The target is a DUF2218 domain-containing protein from Brevibacterium.

Target sequence: MTEDNAAVAQTPETPTSPVNHHIPHTVESRALVPTERPGRYGKQLAAHMGRKVPATWDEVTQTGVITFFDEAARARLAATDDGLDMTMTAIDAAALDRFEWVLGIHLIRFGAREDMECHWIRSDGAPGTSQTPHDLEERAKEKAAQKEAAQQQES

Starting minibinder sequence: QEAEEELRAFLLFLEFEDLKYAYYFNPPLFAQLSPEEQEAFRELLEEYERATLSDSDPAYKEVMRRFIRWFERNGIHFPPEMIRYVLQ

Computed backbone of the complex, before any changes:
């Protein structure tokens, strides 16, 4: 048994790892959405988003992950006794605003019959975005007005 | 480049989703449709909910094609890149 292991303790320096392709997430928010069917809606949300972005749902743990566009944001979903628990992290506040809304609006559309509401709370203590049945109606009015304006321009 | 195109397509998909639900959540807009198109829309939305819950990709894509055709009959057209994105 030789004691040349001091040279073995020398690990080659690898400067390559990592060209970090992931921008650190610096902002976070959370929403707990009351529902009697958190697993159903969590799975539905992950499946729906997964048609367009990387998303998974684990049936055993009743959790999911949704990753937006080169990890500009990431959502973690968990079915709990108190409802669907969602945590969002993002590269900046603008990404947090956008993807909070994307997730929240789709969730309350799926749960419209239950009058679901989604209210995000930022980790810095600031209120995040909210999605409510009233917001569904206001967004629909917005789209109707935009369509009406576009049709009048064609005339 | 490729990431920009995917984001743009995703935003167009969100516009499609917004318009689909605008009819559902805006009674004055819905009332502008003929009675036949109102009934067709109600049936499509029910089928969309079932297809989404079924976790069936072919069922989902079929109902999305029917929504696109419904929009076209009602004067609303989407760019080809959005249609490809929705149906891929």
């Amino acid at each position: 048994m030789t004691e040349d292991n001091a040279a073995v303790a020398q690990t080659p320096e690898t400067p390559t790892s990592p060209v970090n392709h992931h921008i650190p997430h610096t902002v976070e928010s959370r929403a707990l959405v009351p529902t009697e069917r958190p697993g159903r809606y969590g799975k539905q949300l992950a499946a729906h988003m997964g048609r367009k972005v990387p998303a998974t749902w684990d049936e055993v743990t009743q959790t999911g992950v949704i990753t937006f566009f080169d990890e500009a944001a990431r959502a973690r979903l968990a079915a709990t006794d108190d409802g669907l628990d969602m945590t969002m992290t993002a590269i900046d506040a603008a990404a947090l605003d956008r993807f909070e809304w994307v997730l929240g609006i789709h969730l309350i559309r799926f749960g419209a019959r239950e009058d679901m509401e989604c209210h995000w709370i930022r980790s810095d203590g600031a209120p995040g975005t909210s999605q409510t049945p009233h917001d569904l109606e206001e967004r629909a009015k917005e789209k109707a007005a935009q369509k009406e304006a576009a049709q009048q321009q064609e005339s | 480049q490729e990431a920009e195109e995917e984001l743009r397509a995703f935003l167009l998909f969100l516009e499609f989703e917004d318009l689909k639900y605008a009819y559902y959540f805006n009674p004055p807009l819905f009332a502008q449709l003929s009675p036949e198109e109102q009934e067709a829309f109600r049936e499509l939305l029910e089928e969309y909910e079932r297809a989404t819950l079924s976790d069936s990709d072919p069922a989902y894509k079929e109902v999305m094609r029917r929504f696109i055709r419904w929009f076209e009959r009602n004067g609303i057209h989407f760019p080809p890149e959005m249609i490809r994105y929705v149906l891929q």

All the structures here are computed, and every shift in binding is a prediction, with no measurement behind it.

What does F13M do to the starting design, our first baseline? F13 sits in the binder's first helix, where its ring rests against the target's H48 and K52.

Result: The variant ranks worse, and the baseline stays. The prediction gives no reliable placement on the target, so there are no new contacts to inspect. Methionine is hydrophobic too, but thin and flexible, which suggests that this spot prefers the broad face of a ring.

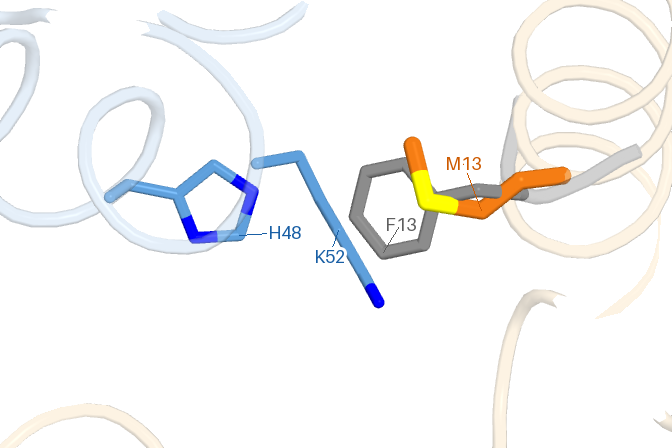
F13M beside the target's H48 and K52, with the old side chain in gray, the new one in orange and target residues in blue. These views use one predicted model apiece and draw its polar contacts as dashes; the description keeps to bonds found in a majority of the models.

How does Y21W+N26L fare? Farther along the first helix, Y21 lies against the target's R109. The binder's N26, in the following loop, only grazes the target's A140, K141 and A144.

Result: This pair ranks far worse and is dropped. Its position on the target is uncertain. Tryptophan may be too bulky for the tyrosine's place, or the loop may need its small polar asparagine, but the two effects can't be separated.

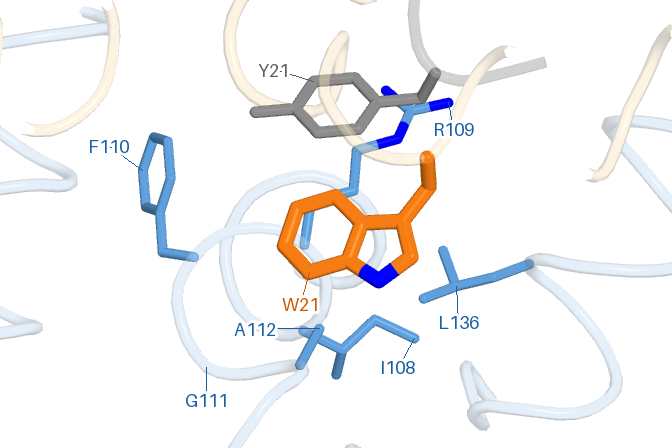
Y21W overlaid on the baseline's pose, near target residues including R109, F110, A112 and L136.

What about E15L+Y60W? E15, in the first helix, forms a salt bridge with the target's K143. Y60, in the fourth, leans on the target's R51.

Result: The ranking gets worse, with no dependable model of the complex. Leucine cannot make a salt bridge, which is one plausible cost, though the larger ring at position 60 could also be responsible. Neither mutation is kept.

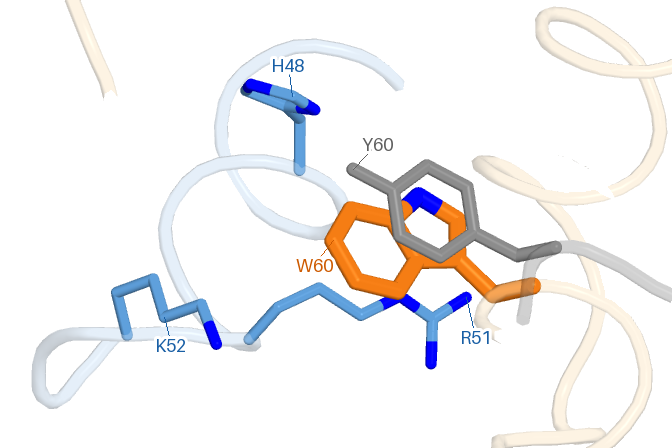
Y60W with the target's H48, R51 and K52.

What happens with Y21Q? This time the binder's tyrosine against target R109 is the only residue changed.

Result: It ranks worse than the baseline, and the binding geometry is unresolved. An aromatic ring can lie along an arginine's flat, charged end, and glutamine offers much less surface for that. Since the variant carrying tryptophan also lost ground, the fit may depend on ring size as well. Y21 stays.

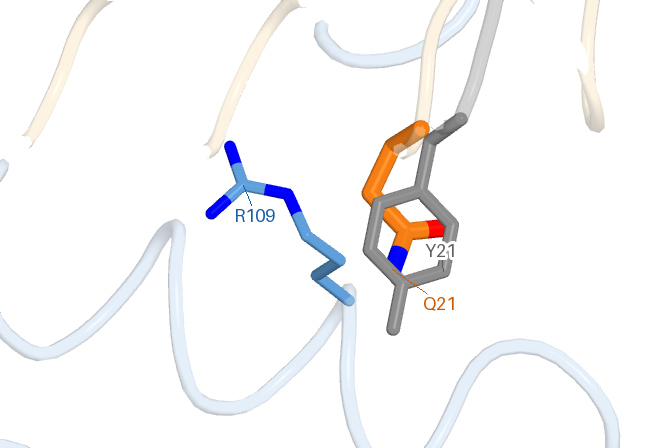
Y21Q next to the target's R109.

Where does E17K leave the design? E17 is in the middle of the first helix, touching the target's H48, and lysine reverses its charge.

Result: Far worse, so the mutation is discarded. No trustworthy pose emerges. The target's H106 and R109 are close by, and a long, positively charged side chain is probably unwelcome among these histidines and the arginine.

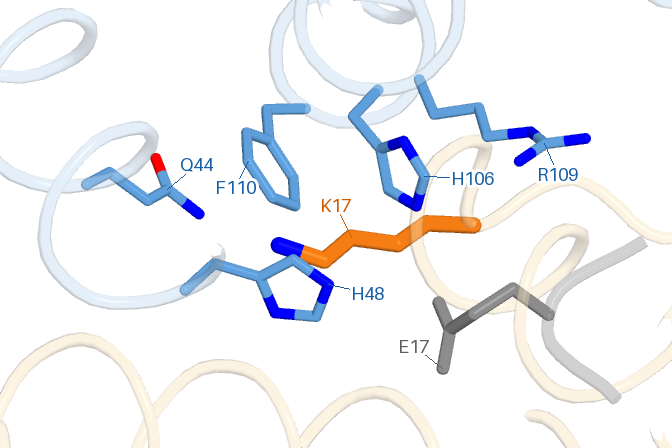
E17K overlaid on the baseline's pose, with the target's Q44, H48, H106, R109 and F110.

And E17Q? The same glutamate against target H48 becomes an amide of nearly the same size, with no charge.

Result: The variant ranks far better and becomes the baseline. Q17 keeps the contact with H48 and also reaches the target's H106. Elsewhere, binder L19 meets target K143 and binder F25 meets target R109, while binder D18 loses its salt bridge to K143 and binder Y85 no longer rests against target K52. With both charged residues ranking below glutamine, a likely reading is that this site is enclosed enough to make a charge costly. An amide can still form hydrogen bonds, and it sheds water more easily.

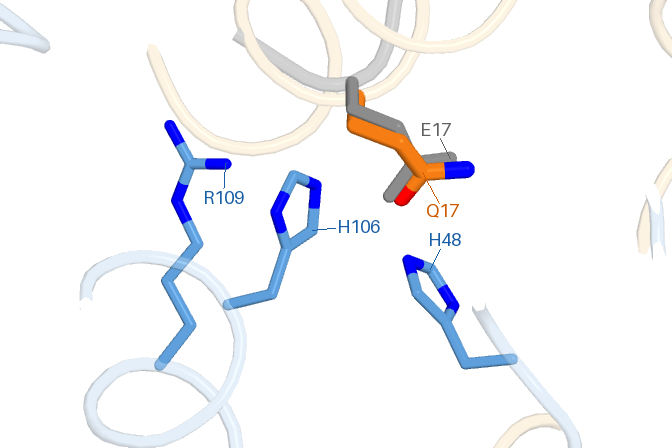
E17Q with the target's H48, H106 and R109.

How does the new baseline respond to F10Y+T52W? F10, in the first helix, nestles among the target's M49, K52, V53, F68 and F69. The binder's T52, in the third helix, touches the target's A47 and H48.

Result: It ranks far worse with these mutations, and both are left behind. The binder cannot be placed with any assurance. Tyrosine would push a hydroxyl into a mostly hydrophobic pocket, and tryptophan would need far more room than threonine. Either could account for the drop.

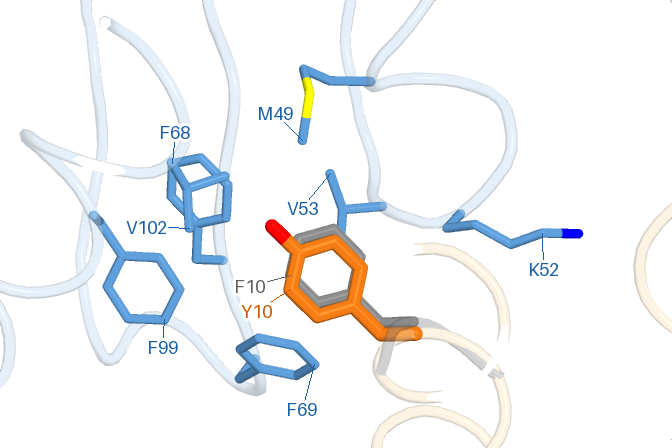
F10Y overlaid on the baseline's pose, among target residues including M49, V53, F68 and F69.

What comes of F13W+E46R? In the current baseline, F13 contacts the target's H48, R51 and K52. E46, in the binder's third helix, just brushes the target's R113.

Result: The pair ranks better, and both mutations carry forward. W13 keeps the phenylalanine's partners and adds the target's M49, while R46 makes no lasting contact. Binder D18 regains its salt bridge with target K143, binder A22 touches target A140, and binder E15 loses some close contact with K143. The wider ring is the natural explanation, and it agrees with methionine's poorer showing here, but R46 may contribute too.

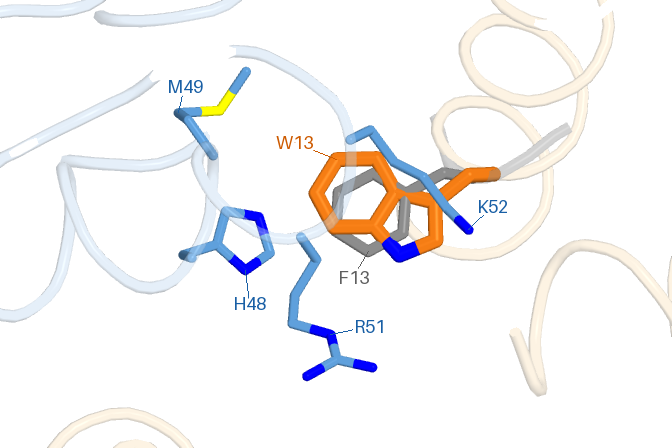
F13W with the target's H48, M49, R51 and K52.

What is the effect of L7E+L19W? Both positions are in the first helix, where L7 touches the target's F69 and L19 lies against the target's K143 and K147.

Result: This variant ranks better and takes over as the baseline. E7 still touches F69 and adds a salt bridge to the target's R98, while W19 lies against the same lysines as the leucine did. The binder gives up the D18 bridge to target K143, the A22 contact with target A140, and a backbone hydrogen bond from G75 to target Q151. Glutamate's carbon stem can meet a ring while its tip pairs with arginine, and tryptophan offers lysine chains a broad surface. Both are plausible gains, though neither is tested alone.

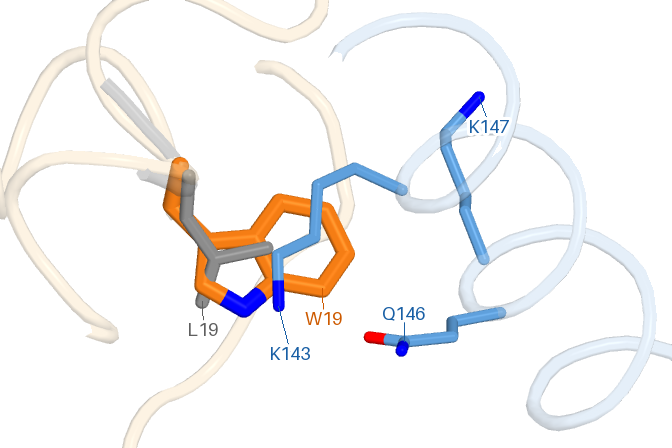
L19W with the target's K143, Q146 and K147.

How does E6R+D18E compare? E6, early in the first helix, makes only glancing contact with the target's K52 and F69. D18 forms salt bridges with the target's R109 and R139.

Result: The ranking is about the same, and the baseline is unchanged. R6 has no stable partner on the target, and E18 preserves the bridges to the arginines. A peripheral swap combined with one that retains the charge seems to leave the interface much as it was.

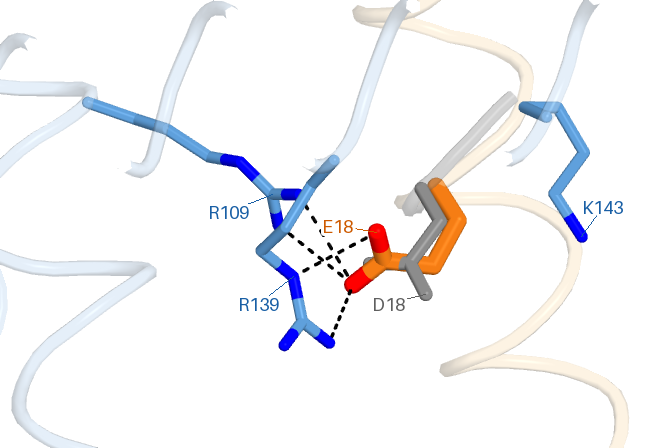
D18E, from the E6R+D18E variant, with the target's R109, R139 and K143.

What does D18E do alone? The aspartate that bridges target R109 and R139 is lengthened by one carbon, with binder E6 left in place.

Result: Again the variant ranks about level, so D18 stays. E18 holds the same salt bridges and also touches the target's K143, to no evident benefit. Arginines are long and flexible, so they can probably adjust to either acid. The match with the previous variant also suggests that E6R matters little.

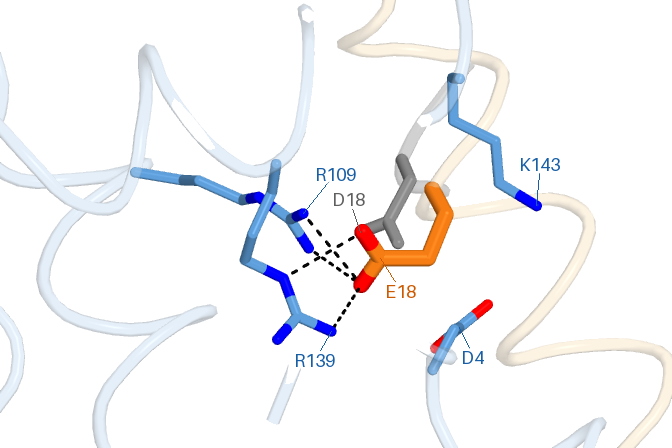
D18E with the target's D4, R109, R139 and K143.

What follows from F16A+Q17E? F16, in the first helix, has no consistent contact with the target. Its neighbour Q17 rests on target H48 and here returns to the starting glutamate.

Result: The combination ranks far worse and is set aside. A16 makes no steady contact either, and E17 forms a hydrogen bond to H48. The binder gains contacts from F10 to target V102, E49 to target R113 and A51 to target R51, but loses those from F10 to target M49, W13 to target R51 and T52 to target A47. The drop fits the earlier preference for a neutral residue at 17, and shows that a new hydrogen bond need not mean a better design. Removing F16 could also loosen the binder's own fold.

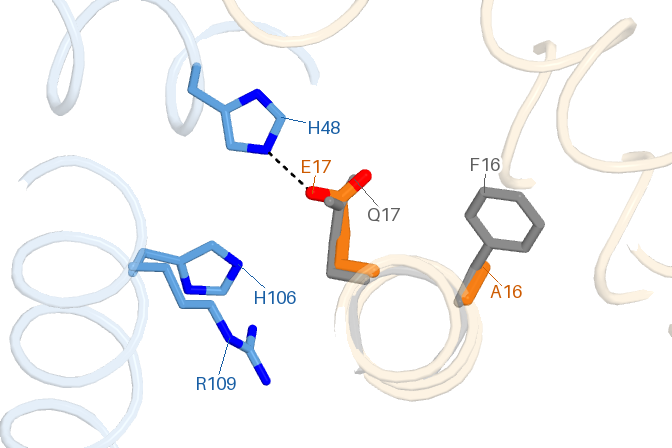
Q17E and F16A, with the target's H48, H106 and R109.

How does E37A+V86I turn out? E37 is in the binder's third helix and V86 in its fifth, and neither is in regular contact with the target.

Result: There is no real change in rank, and neither is adopted. A37 stays out of the interface, while I86 makes a backbone hydrogen bond to target K52, which needs no particular side chain. Binder F10, A22 and L29 pick up target V102, A140 and K147, respectively. Meanwhile binder W13 and Q88 lose their contacts with target R51, and binder L53 slips off target R40. These shifts may simply cancel.

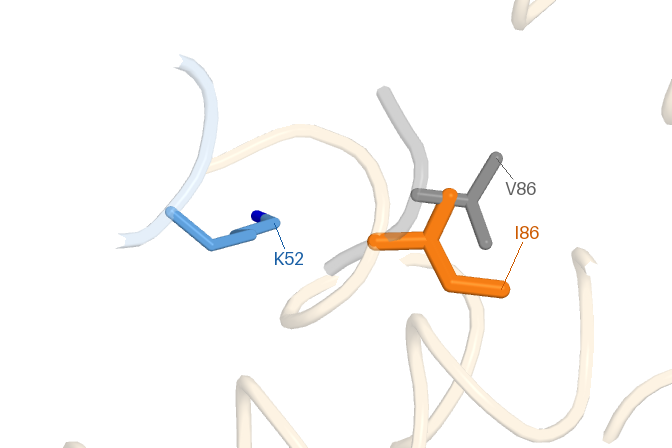
V86I beside the target's K52.

What does A3L bring? A3 sits near the start of the first helix, with no persistent target contact.

Result: It ranks roughly even with the baseline, which keeps its alanine. L3 does reach the target's F69 and D70. A contact at this exposed edge probably buries too little surface to matter.

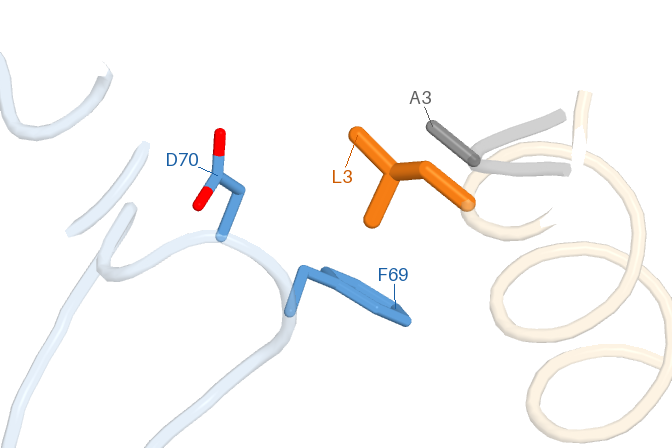
A3L with the target's F69 and D70.

What happens under L53E? The binder's L53, in the third helix, lies across the target's R40, K43 and Q44.

Result: The variant ranks far worse, and the leucine remains. E53 forms a salt bridge with R40, but the leucine's snug contacts are gone. Binder E49 also loses its own bridge to R40, and binder W13 loses touch with target R51. The new acid thus appears to trade one salt bridge for another while giving up hydrophobic cover. Arginine and lysine have long carbon chains, and those may be what position 53 really uses.

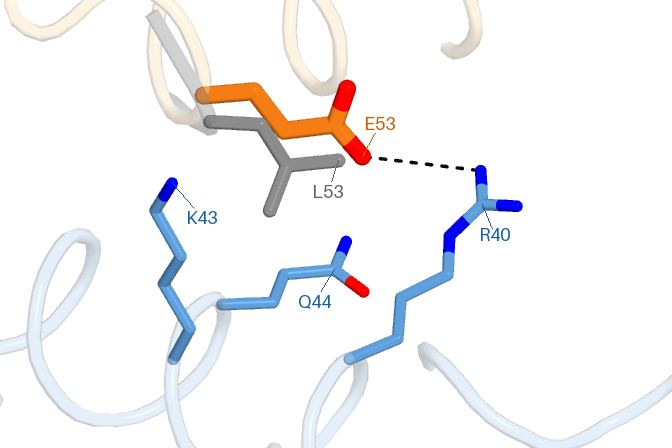
L53E with the target's R40, K43 and Q44.

How does F10W+E15R rank? F10 occupies the pocket formed by the target's M49, K52, V53, F68 and F69, and binder E15 pairs with target K143.

Result: Far worse, with no credible bound arrangement, so the baseline holds. Tryptophan may overfill the pocket, and arginine would put a positive charge beside a lysine. The variant doesn't reveal how the cost is shared.

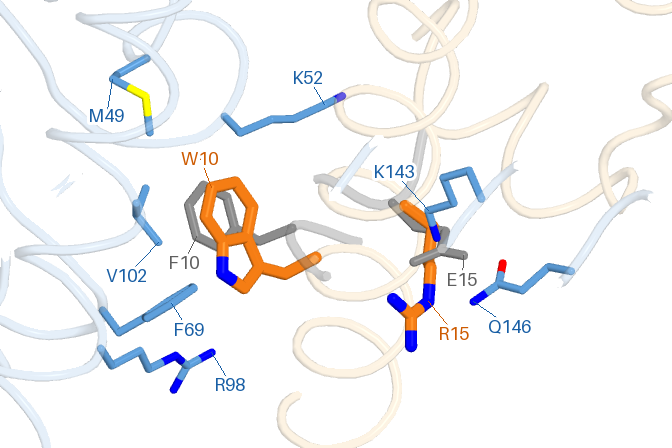
F10W and E15R overlaid on the baseline's pose, with target residues including M49, K52, F69 and K143.

What about E15Y+E49H? Both glutamates make salt bridges, E15 from the first helix to target K143, and E49 from the third to target R40.

Result: These mutations rank far worse together and are not retained. The model leaves the binder's placement in doubt. Losing the negative partners of these basic residues is a reasonable explanation. Every variant that replaces E15 has ranked lower, although each carries another mutation as well.

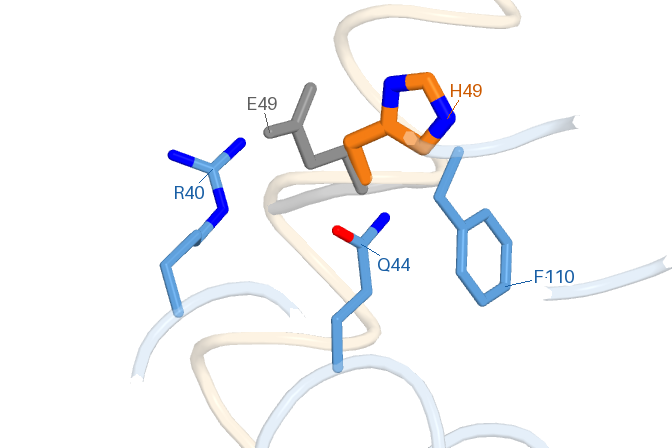
E49H overlaid on the baseline's pose, with the target's R40, Q44 and F110.

Where does F10E land? The binder's phenylalanine among target M49, K52, V53, F68 and F69 is exchanged for an acid, with nothing else altered.

Result: It ranks far worse, and no convincing complex is predicted. Even with K52 nearby, the pocket is largely hydrophobic, so glutamate probably loses the ring's close fit and pays for burying a charge. Taken with the tyrosine and tryptophan variants, this points to phenylalanine as the best match of those tried.

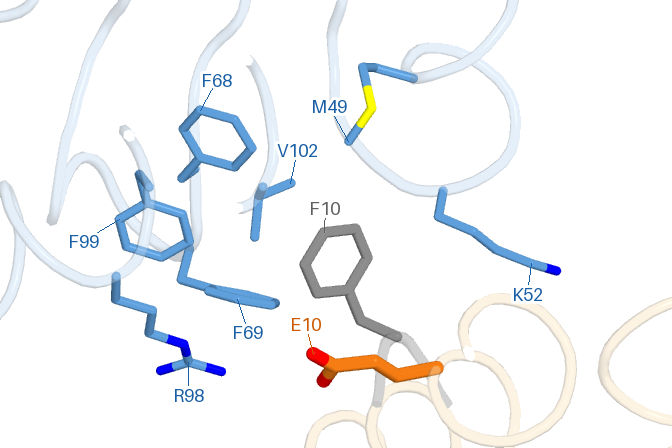
F10E overlaid on the baseline's pose, among target residues including M49, K52, F68 and F69.

The best design overall carries L7E+F13W+E17Q+L19W+E46R. It ranks far better than the start, and its interface is predicted with confidence.

Final sequence: QEAEEEERAFLLWLEFQDWKYAYYFNPPLFAQLSPEEQEAFRELLREYERATLSDSDPAYKEVMRRFIRWFERNGIHFPPEMIRYVLQ

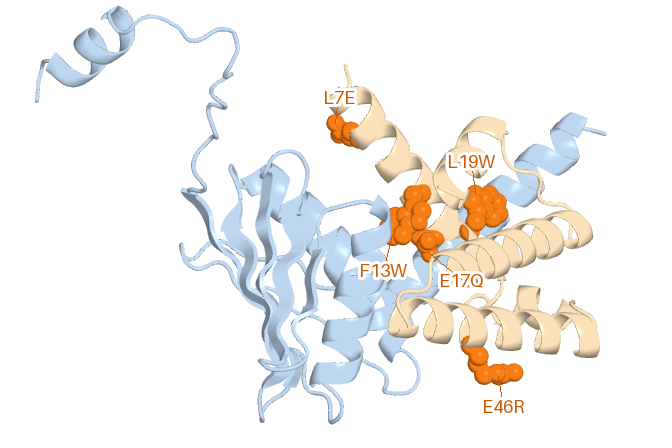
The whole final complex, with the target in pale blue, the binder in pale orange and the side chains that differ from the start as orange spheres.

The predictions favor a binder whose first helix carries most of the interface. That helix wants phenylalanine at 10 for the pocket around target M49, V53, F68 and F69, and a broad ring at 13 against target H48 and K52. Neutral glutamine at 17, beside target H48, is the clearest single gain, and tyrosine suits position 21 against target R109. Glutamate at 7, paired with target R98, and tryptophan at 19, along target K143 and K147, are favored as a pair.

The target's basic residues are met in two ways in these models. Some take acids: binder E15 pairs with K143, binder E49 with R40, binder D57 with R51, and either aspartate or glutamate at 18 with R109 and R139. Others take nonpolar surface, as where binder L53 covers target R40, K43 and Q44, or binder Y60 rests on target R51.

The predictions argue against a charge of either sign at 17, an acid at 10 or 53, and giving up the rings at 13 and 21. Less certainly, they discourage larger rings at 10 and replacing E15. Extra contacts at the rim bring little predicted benefit, and a new salt bridge can be a poor trade for a well-seated hydrophobic side chain.